The site on this acyl-CoA thioester hydrolase from Micrococcales posed a mixed chemical problem. A strand offered backbone hydrogen bonds among charged side chains, while the neighbouring helix and loop combined hydrophobic and polar groups. A nanobody had to fit both surfaces at once.

Target sequence: MSGDSAFGYPVDVRFFEVDSLGVVFNMWYLGWCDEAMSAYLEHLGHGYRTLRESGYDAVLRRAELDWVDSLQAFESARVRVRVEHIGSTSFRLGYDIERTSPGERDGQSCAHVSITYVCVTVADRAKAPIPLGLRTALEQDRSGQGVDPAVPARPTCG

Starting nanobody: QVQLVESGGGVVQTGDSLMLSCTVSGHVSEDNIMGWFRQTPRKQREFVAAINSGINLMIYGNSVKGRFTVSRDNAKNMVYLRMNSLKPEDTAVYFCAVLFNPRLSVVIPENYDYWGQGTQVTVSS

Folding the sequences together gives this model.
């Protein structure tokens, strides 16, 4: 039985990943989430290559980034991956980016990124149900990490 | 050559919702980042939200996450900020801005190229 902590993917902030003020470009967070997602699916036994060979792809439909603090050049971080929601043709992963660099701010949360993916066929890019193997793996991992009470219904006004 | 005009501000009560609009004129593509900032007297501008609708990415400041939603209608050249569950500390002048350089951080006001004049939001207790 696997442990109760979310899958973690380490990253090191490179010089070219920061702006002129030494702060990470916002799109680099998405790049790290993409790397973490690829490694996460492989960890589940349903890697991206396997998915595409079976005729399917998972494409980013929507991303929301909740900014908390800045990462600096040459700092280290870890991207924790959690399953937030599993729909019929889509699933949402949460990415907690936390600093792992030595110092006073070690362990500090830097950002939370929530990404909704839609499963599509490779041939014609039509929406498709989440392949059963992947769905089962996501469901099992979500069960092992507990229910995330902070996963809201889609925001509504009013 | 780019003009931004905010509207929709006003006086509301704690717990209310309000939607701000930003009319964009000039050459701004869907891949350019549109941001919302707010400012109270005696304080620096605070990042509120940003959107890159070309890649469907929305970014929120910590103080507004879960309460505010940014969106963009590229056909109408409009950017919106829907503010729910308003608190007195949300009282500020709200500014719309555009950032052309995608390699710059969206949370840094000095990175933005053009700014609107602002619209006042006041939340009464």
């Amino acid at each position: 039985m696997s442990g109760d902590s979310a899958f973690g993917y380490p990253v090191d902030v490179r010089f070219f990943e920061v702006d002129s003020l030494g702060v990470v470009f916002n799109m680099w967070y998405l790049g790290w989430c993409d790397e973490a997602m690829s490694a996460y699916l492989e960890h589940l036994g349903h890697g991206y290559r396997t998915l595409r060979e079976s005729g399917y792809d998972a494409v980013l439909r929507r991303a929301e980034l909740d900014w908390v603090d800045s990462l600096q050049a040459f700092e280290s971080a870890r991207v924790r991956v959690r399953v937030e929601h599993i729909g019929s043709t889509s699933f949402r992963l949460g990415y907690d980016i936390e600093r792992t660099s030595p110092g006073e701010r070690d362990g500090q949360s830097c950002a939370h990124v929530s990404i909704t993916y839609v499963c599509v066929t490779v041939a014609d890019r039509a929406k498709a149900p989440i392949p059963l193997g992947l769905r089962t793996a996501l469901e099992q991992d979500r069960s092992g990490q507990g229910v995330d009470p902070a996963v809201p219904a889609r925001p509504t006004c009013g | 050559q780019v003009q931004l005009v905010e509207s929709g501000g006003g006086v509301v009560q704690t717990g209310d919702s309000l939607m701000l609009s930003c009319t964009v004129s000039g050459h701004v593509s869907e891949d350019n980042i549109m941001g919302w900032f707010r400012q109270t007297p005696r304080k620096q501008r605070e990042f509120v939200a940003a959107i890159n609708s070309g890649i469907n990415l929305m970014i929120y400041g910590n103080s507004v996450k879960g309460r505010f939603t940014v969106s963009r209608d590229n056909a109408k050249n409009m950017v919106y900020l829907r503010m729910n569950s308003l608190k007195p500390e949300d009282t500020a002048v709200y500014f719309c801005a555009v950032l052309f350089n995608p390699r710059l951080s969206v949370v840094i006001p000095e990175n933005y190229d053009y700014w609107g004049q602002g619209t006042q939001v006041t939340v009464s207790s």

All structures and outcomes here were computed predictions, not assay measurements. Residues are numbered sequentially along each chain, without an antibody numbering scheme.

At the start, the binder's CDR2 and adjoining framework paired with the backbone of target A63, L65 and W67, while CDR3 touched target L21, F25, N26 and W67. Each trial made one or two swaps in the template, the best binder so far.

## Trial 1: V106H

In CDR3, V106 rested against target N26. Histidine here ranked far lower, and the swap was dropped. No reliable pose emerged, but the larger, polar ring may have been hard to accommodate.

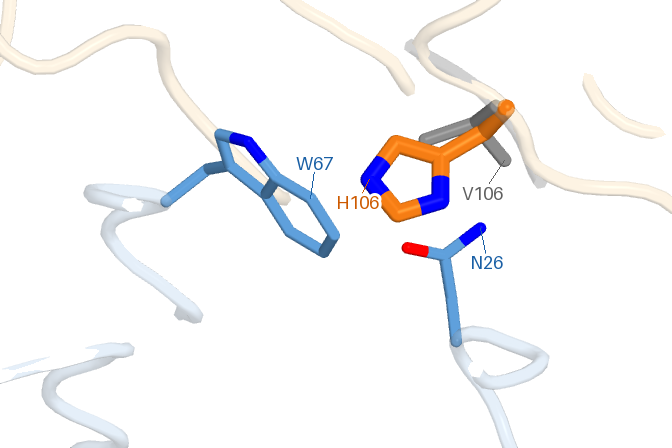
V106H overlaid on the earlier pose, with the old side chain gray, the new one orange and target N26 and W67 blue. In every panel, a dashed line is a polar contact in that particular model; a bond that most other predictions lack is treated as absent in the text.

## Trial 2: L57Y

L57, in CDR2, touched target L30 and A63, between helix and strand. With tyrosine, predicted binding was greatly reduced, so leucine stayed. The variant could not be placed confidently, leaving either the ring's bulk or its hydroxyl as a possible cause.

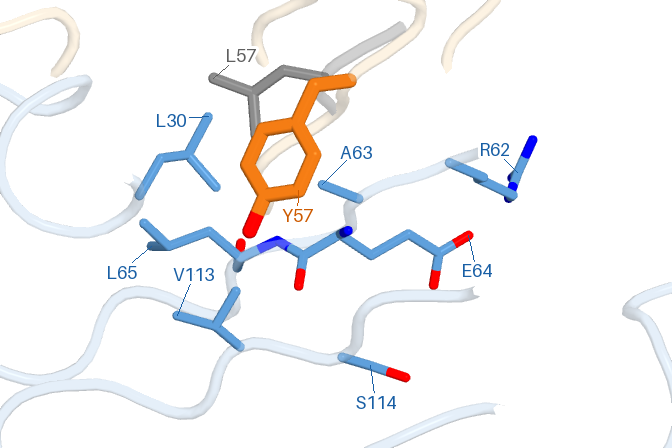
L57Y laid onto the earlier pose, near target L30, A63 and L65.

## Trial 3: M58F+S105M

M58, in CDR2, lay against target R62 and E64 and formed backbone hydrogen bonds with A63 and L65. S105, in CDR3, only grazed target D19, V23, V24 and N26. The pair ranked higher and became the template.

F58 kept methionine's contacts, while M105 settled against target V23, F25 and W67. Binder V106 gained a backbone hydrogen bond to target N26, though binder I108 left target L21. Better cover of a hydrophobic patch plausibly helped, but neither swap was tested alone.

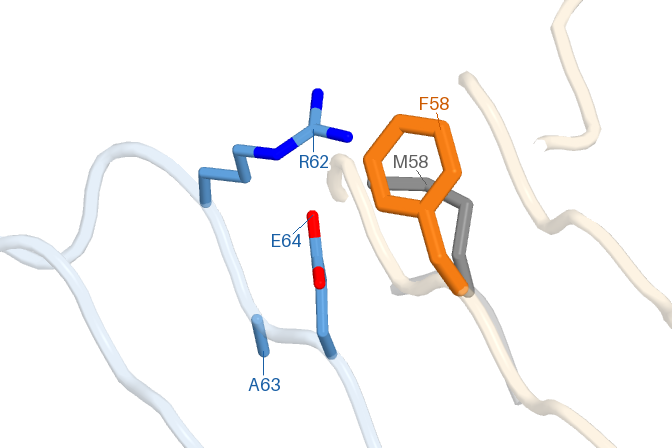
M58F beside target R62, A63 and E64.

## Trial 4: L57F+M105F

Phenylalanine replaced both L57, which touched target L30 and A63, and M105, which touched target V23, F25 and W67. Predicted binding improved, and both swaps were carried forward.

F57 added target N26 and L65 to the old contacts, and F105 added target N26 and Y29. Binder I108 regained target L21, while binder V106 stopped packing against target N26. The rings may have filled the interface better, though their contributions were not separated. Since a ring fitted at 57, tyrosine's earlier problem was probably its hydroxyl.

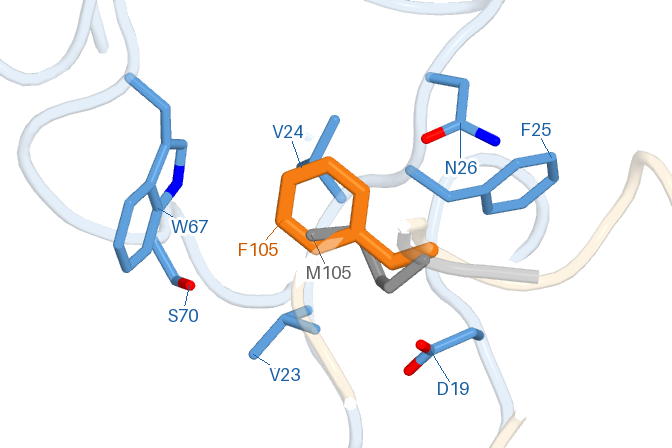
M105F among target V23, F25, N26 and W67.

## Trial 5: N52L

N52, in CDR2, had no consistent contact with the target. Leucine ranked higher and joined the template. It only brushed target N26, but the backbone of binder P102 gained a hydrogen bond to that residue. The benefit may have been indirect, through the positioning of CDR3.

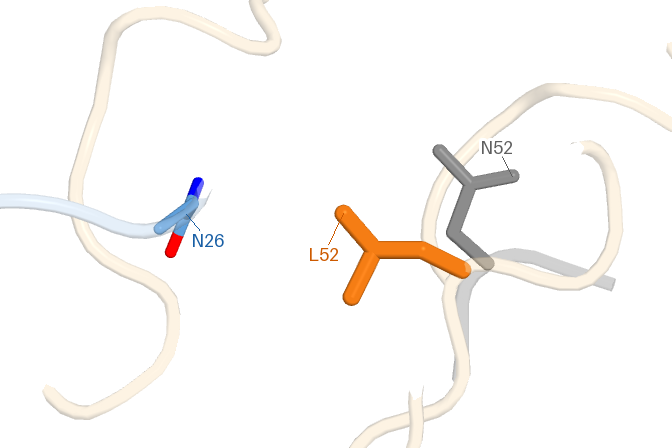
N52L near target N26.

## Trial 6: F105N

The template's F105 lay against target F25, N26, Y29 and W67. Asparagine sharply reduced predicted binding and was not kept.

N105 made a hydrogen bond to the backbone of target V24 but gave up the ring's packing. At target N26, binder V106 regained contact and binder P102 lost its bond. The new polar interaction apparently could not make up for uncovering an aromatic patch.

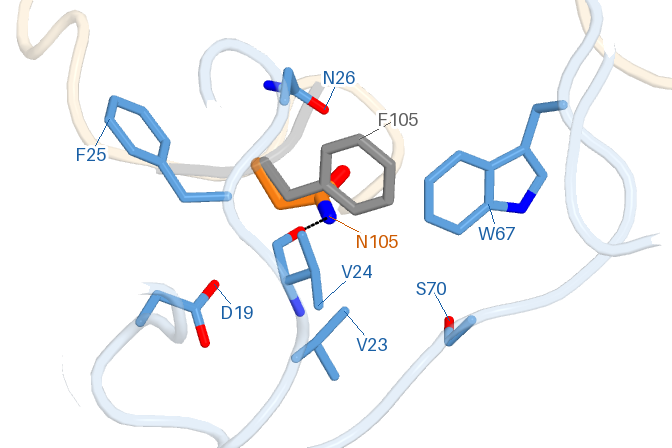
F105N with target V24, F25, N26 and W67.

## Trial 7: I59L+F105N

This trial swapped I59, a CDR2 residue touching target L65, together with F105 on the aromatic patch. The variant ranked far below the template, which stood, and it had no dependable pose. F105N alone had already been very costly, so the effect of I59L remained unknown.

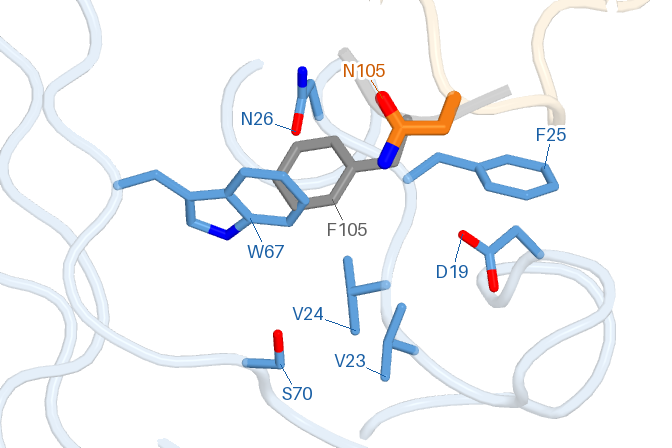
The F105N swap of this pair, near target F25, N26 and W67.

## Trial 8: F57Q

Binder F57 spanned target N26, L30, A63 and L65. Predicted binding fell steeply with glutamine, and phenylalanine was retained. No trustworthy pose was found, but a polar amide would probably lose favourable contacts with water for little return in this largely nonpolar space.

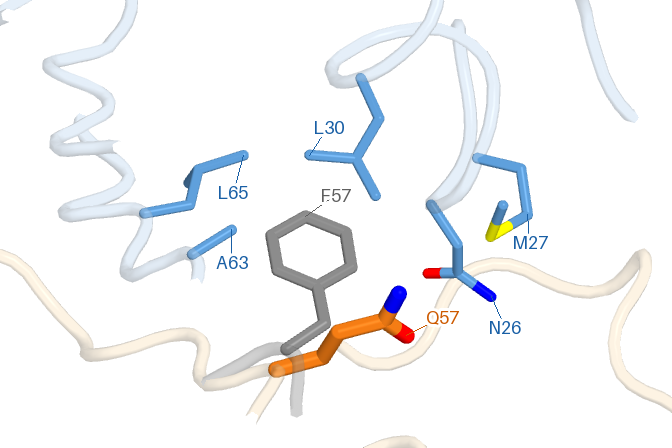
F57Q superimposed on the earlier pose, with target N26, L30, A63 and L65.

## Trial 9: R103Y

R103, in CDR3, leaned on target F25. Tyrosine left predicted binding essentially unchanged, so the template kept arginine. Y103 touched the same residue, suggesting that this contact did not need a positive charge.

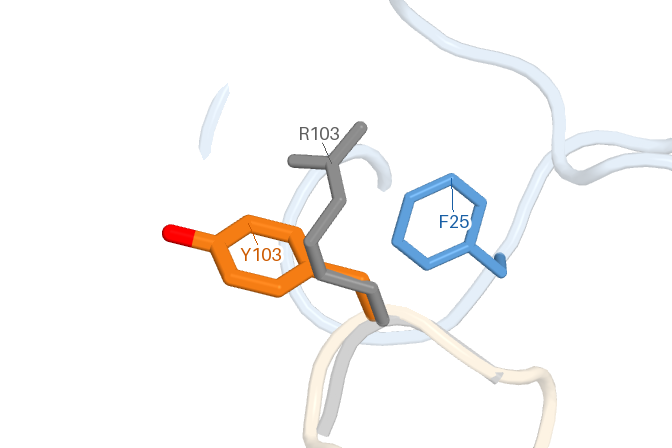
R103Y beside target F25.

## Trial 10: I55W

In CDR2, I55 contacted target M27. The tryptophan variant ranked about level with the template and was not adopted. W55 still met target M27, binder F57 now reached it too, and binder L52 drew against target N26. These added contacts brought no evident gain.

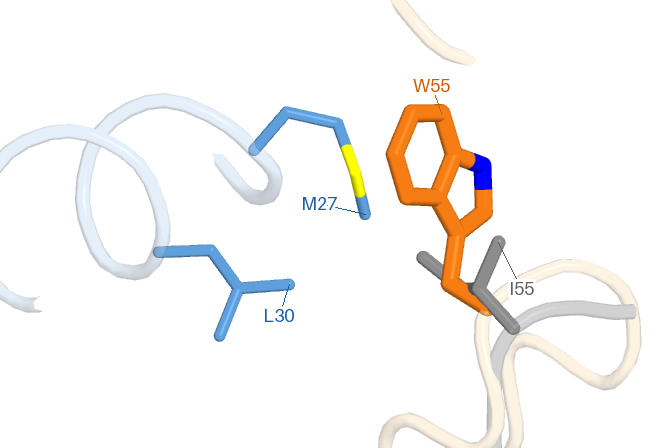
I55W near target M27 and L30.

## Trial 11: F57W+F58L

F57 faced target N26, L30, A63 and L65, while its neighbour F58 lay over target R62 and E64. Swapping both greatly reduced predicted binding, and neither change survived.

W57 lost target N26 and reached E64 and V113, whereas L58 preserved the earlier contacts and backbone bonds. Tryptophan may have been too large to sit as phenylalanine had, although a cost from L58 could not be excluded.

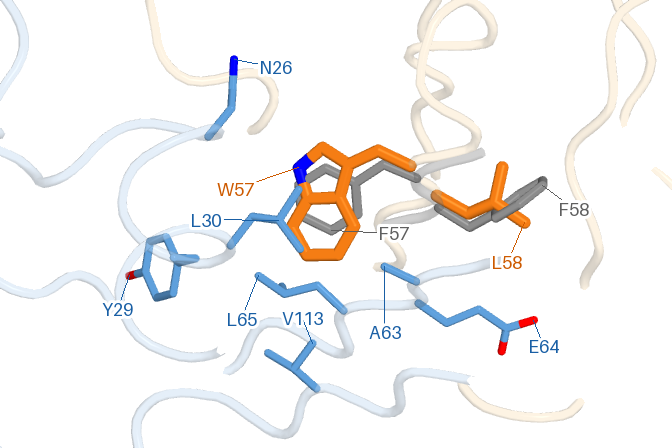
F57W+F58L among target N26, L30, A63, E64, L65 and V113.

## Trial 12: F57P

Proline took the place of F57, the ring between the target's helix and strand. It ranked far lower and was discarded. The complex was too uncertain to interpret, but proline would remove much of the packing surface and could distort the binder's paired strand.

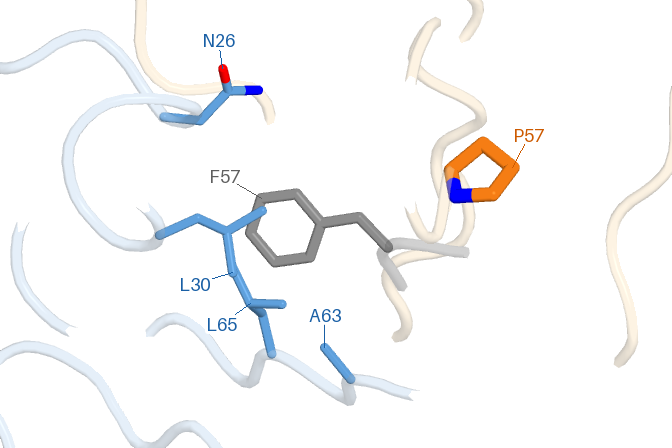
F57P with target N26, L30, A63 and L65.

## Trial 13: I33L+N56E

I33, in CDR1, lightly touched target N26. N56, in CDR2, hydrogen-bonded to the backbone of target R61 and A63. Predicted binding was much reduced, leaving the template as it was.

There was no convincing pose. Glutamate lacks asparagine's side-chain hydrogen-bond donor and may have broken the link to target R61, but either swap could have been responsible.

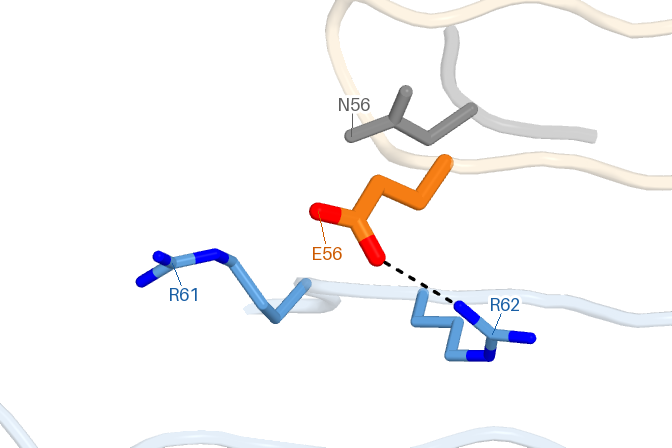
N56E beside target R61 and R62.

## Trial 14: F57D+F58L

Aspartate replaced F57, next to target L30 and L65, and leucine replaced F58, over target R62 and E64. This pair ranked far lower and was set aside. No pose was reliable. Burying a charge at 57 was a likely penalty, consistent with the glutamine result, though F58L again was not isolated.

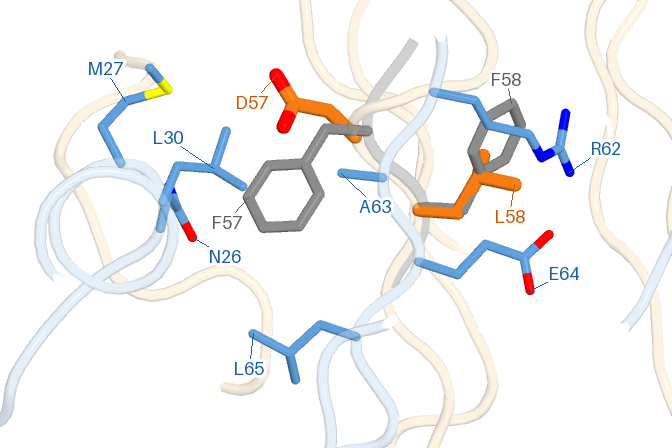
F57D+F58L laid onto the earlier pose, near target L30, R62, E64 and L65.

## Trial 15: R103L

The template's R103 still rested on target F25. With leucine the ranking hardly moved, and arginine remained. L103 only skimmed target F25, and binder P102 lost its bond to target N26. Neither interaction therefore seemed decisive.

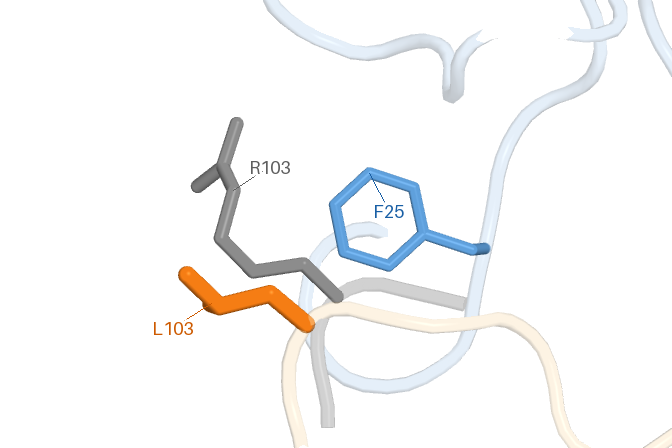
R103L next to target F25.

## Trial 16: F105M

F105, against target F25, N26, Y29 and W67, was returned to methionine. Predicted binding was about the same, so the template kept phenylalanine.

M105 held those contacts except target W67. At target N26, binder I59 gained contact and binder P102 lost its bond. A sizeable hydrophobic side chain apparently sufficed at 105, which suggested that L57F had supplied most of the gain in trial 4.

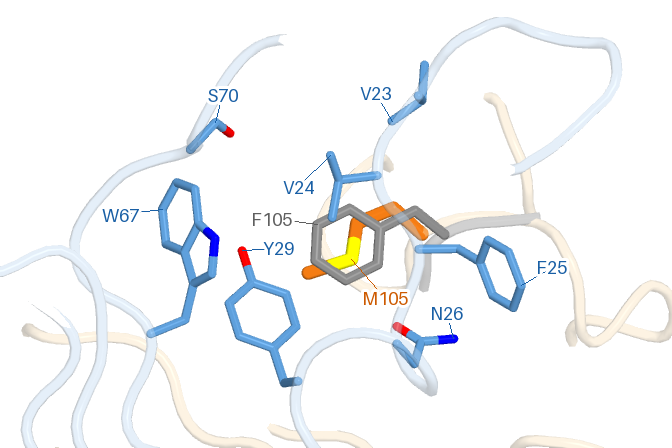
F105M among target F25, N26, Y29 and W67.

## Trial 17: I33F

Binder I33 made only glancing contact with target N26. Phenylalanine ranked higher and entered the template. F33 packed against target N26, and binder F57 gained contact with target M27. The larger side chain probably bridged a gap that isoleucine had left open.

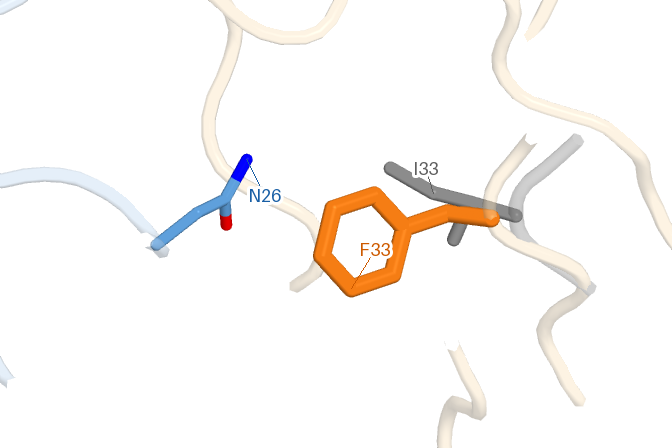
I33F beside target N26.

## Trial 18: F58P+V106Q

F58 covered target R62 and E64 and paired with the backbone of A63 and L65, while binder V106 bonded through its backbone to target N26. The double swap greatly reduced predicted binding and was rejected.

The variant had no well-defined pose. Proline lacks the backbone NH used in strand pairing, and glutamine may have fitted 106 as poorly as histidine had. Either could explain the loss.

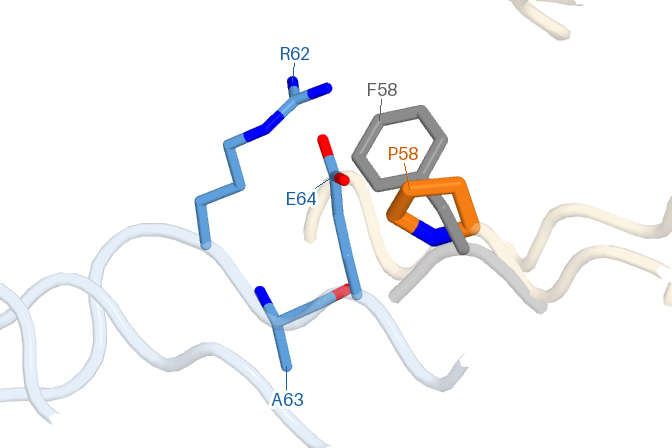
F58P overlaid on the earlier pose, with target R62, A63 and E64.

## The final design

The best design came from trial 17. It carried I33F+N52L+L57F+M58F+S105F relative to the start, ranked far higher, and had a confidently predicted interface.

Final sequence: QVQLVESGGGVVQTGDSLMLSCTVSGHVSEDNFMGWFRQTPRKQREFVAAILSGINFFIYGNSVKGRFTVSRDNAKNMVYLRMNSLKPEDTAVYFCAVLFNPRLFVVIPENYDYWGQGTQVTVSS

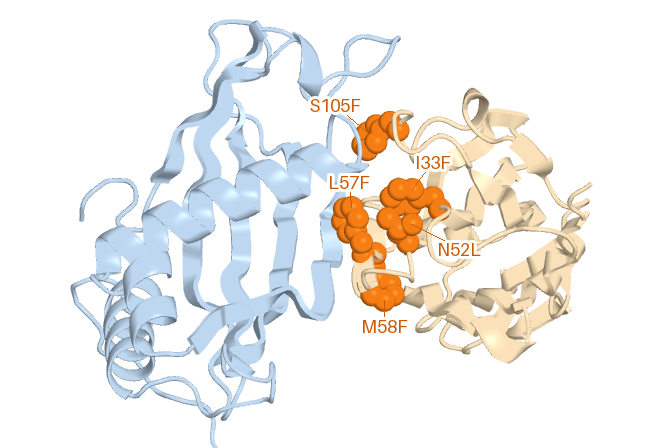
The whole final complex, with the target pale blue, the binder pale orange and side chains differing from the start as orange spheres.

## What this target wanted

The predictions favoured a binder whose backbone at 56, 58, 60 and 62 paired with the target strand, supported by hydrophobic packing. Phenylalanine suited binder position 57 best, between target L30, A63 and L65, and was also retained at 58, though its own benefit there was never isolated. At binder 105, phenylalanine or methionine suited the patch around target F25 and Y29.

Around target N26, the predictions favoured binder F33 and L52, alongside hydrogen bonds from the CDR3 backbone at 102, 104 and 106. Binder positions 55 and 103 tolerated the swaps tried.

The clearest things to avoid were tyrosine, glutamine or proline at 57, asparagine at 105 and histidine at 106. Tryptophan or aspartate at 57, glutamate at 56, leucine or proline at 58 and glutamine at 106 were also suspect, but were seen only in paired swaps.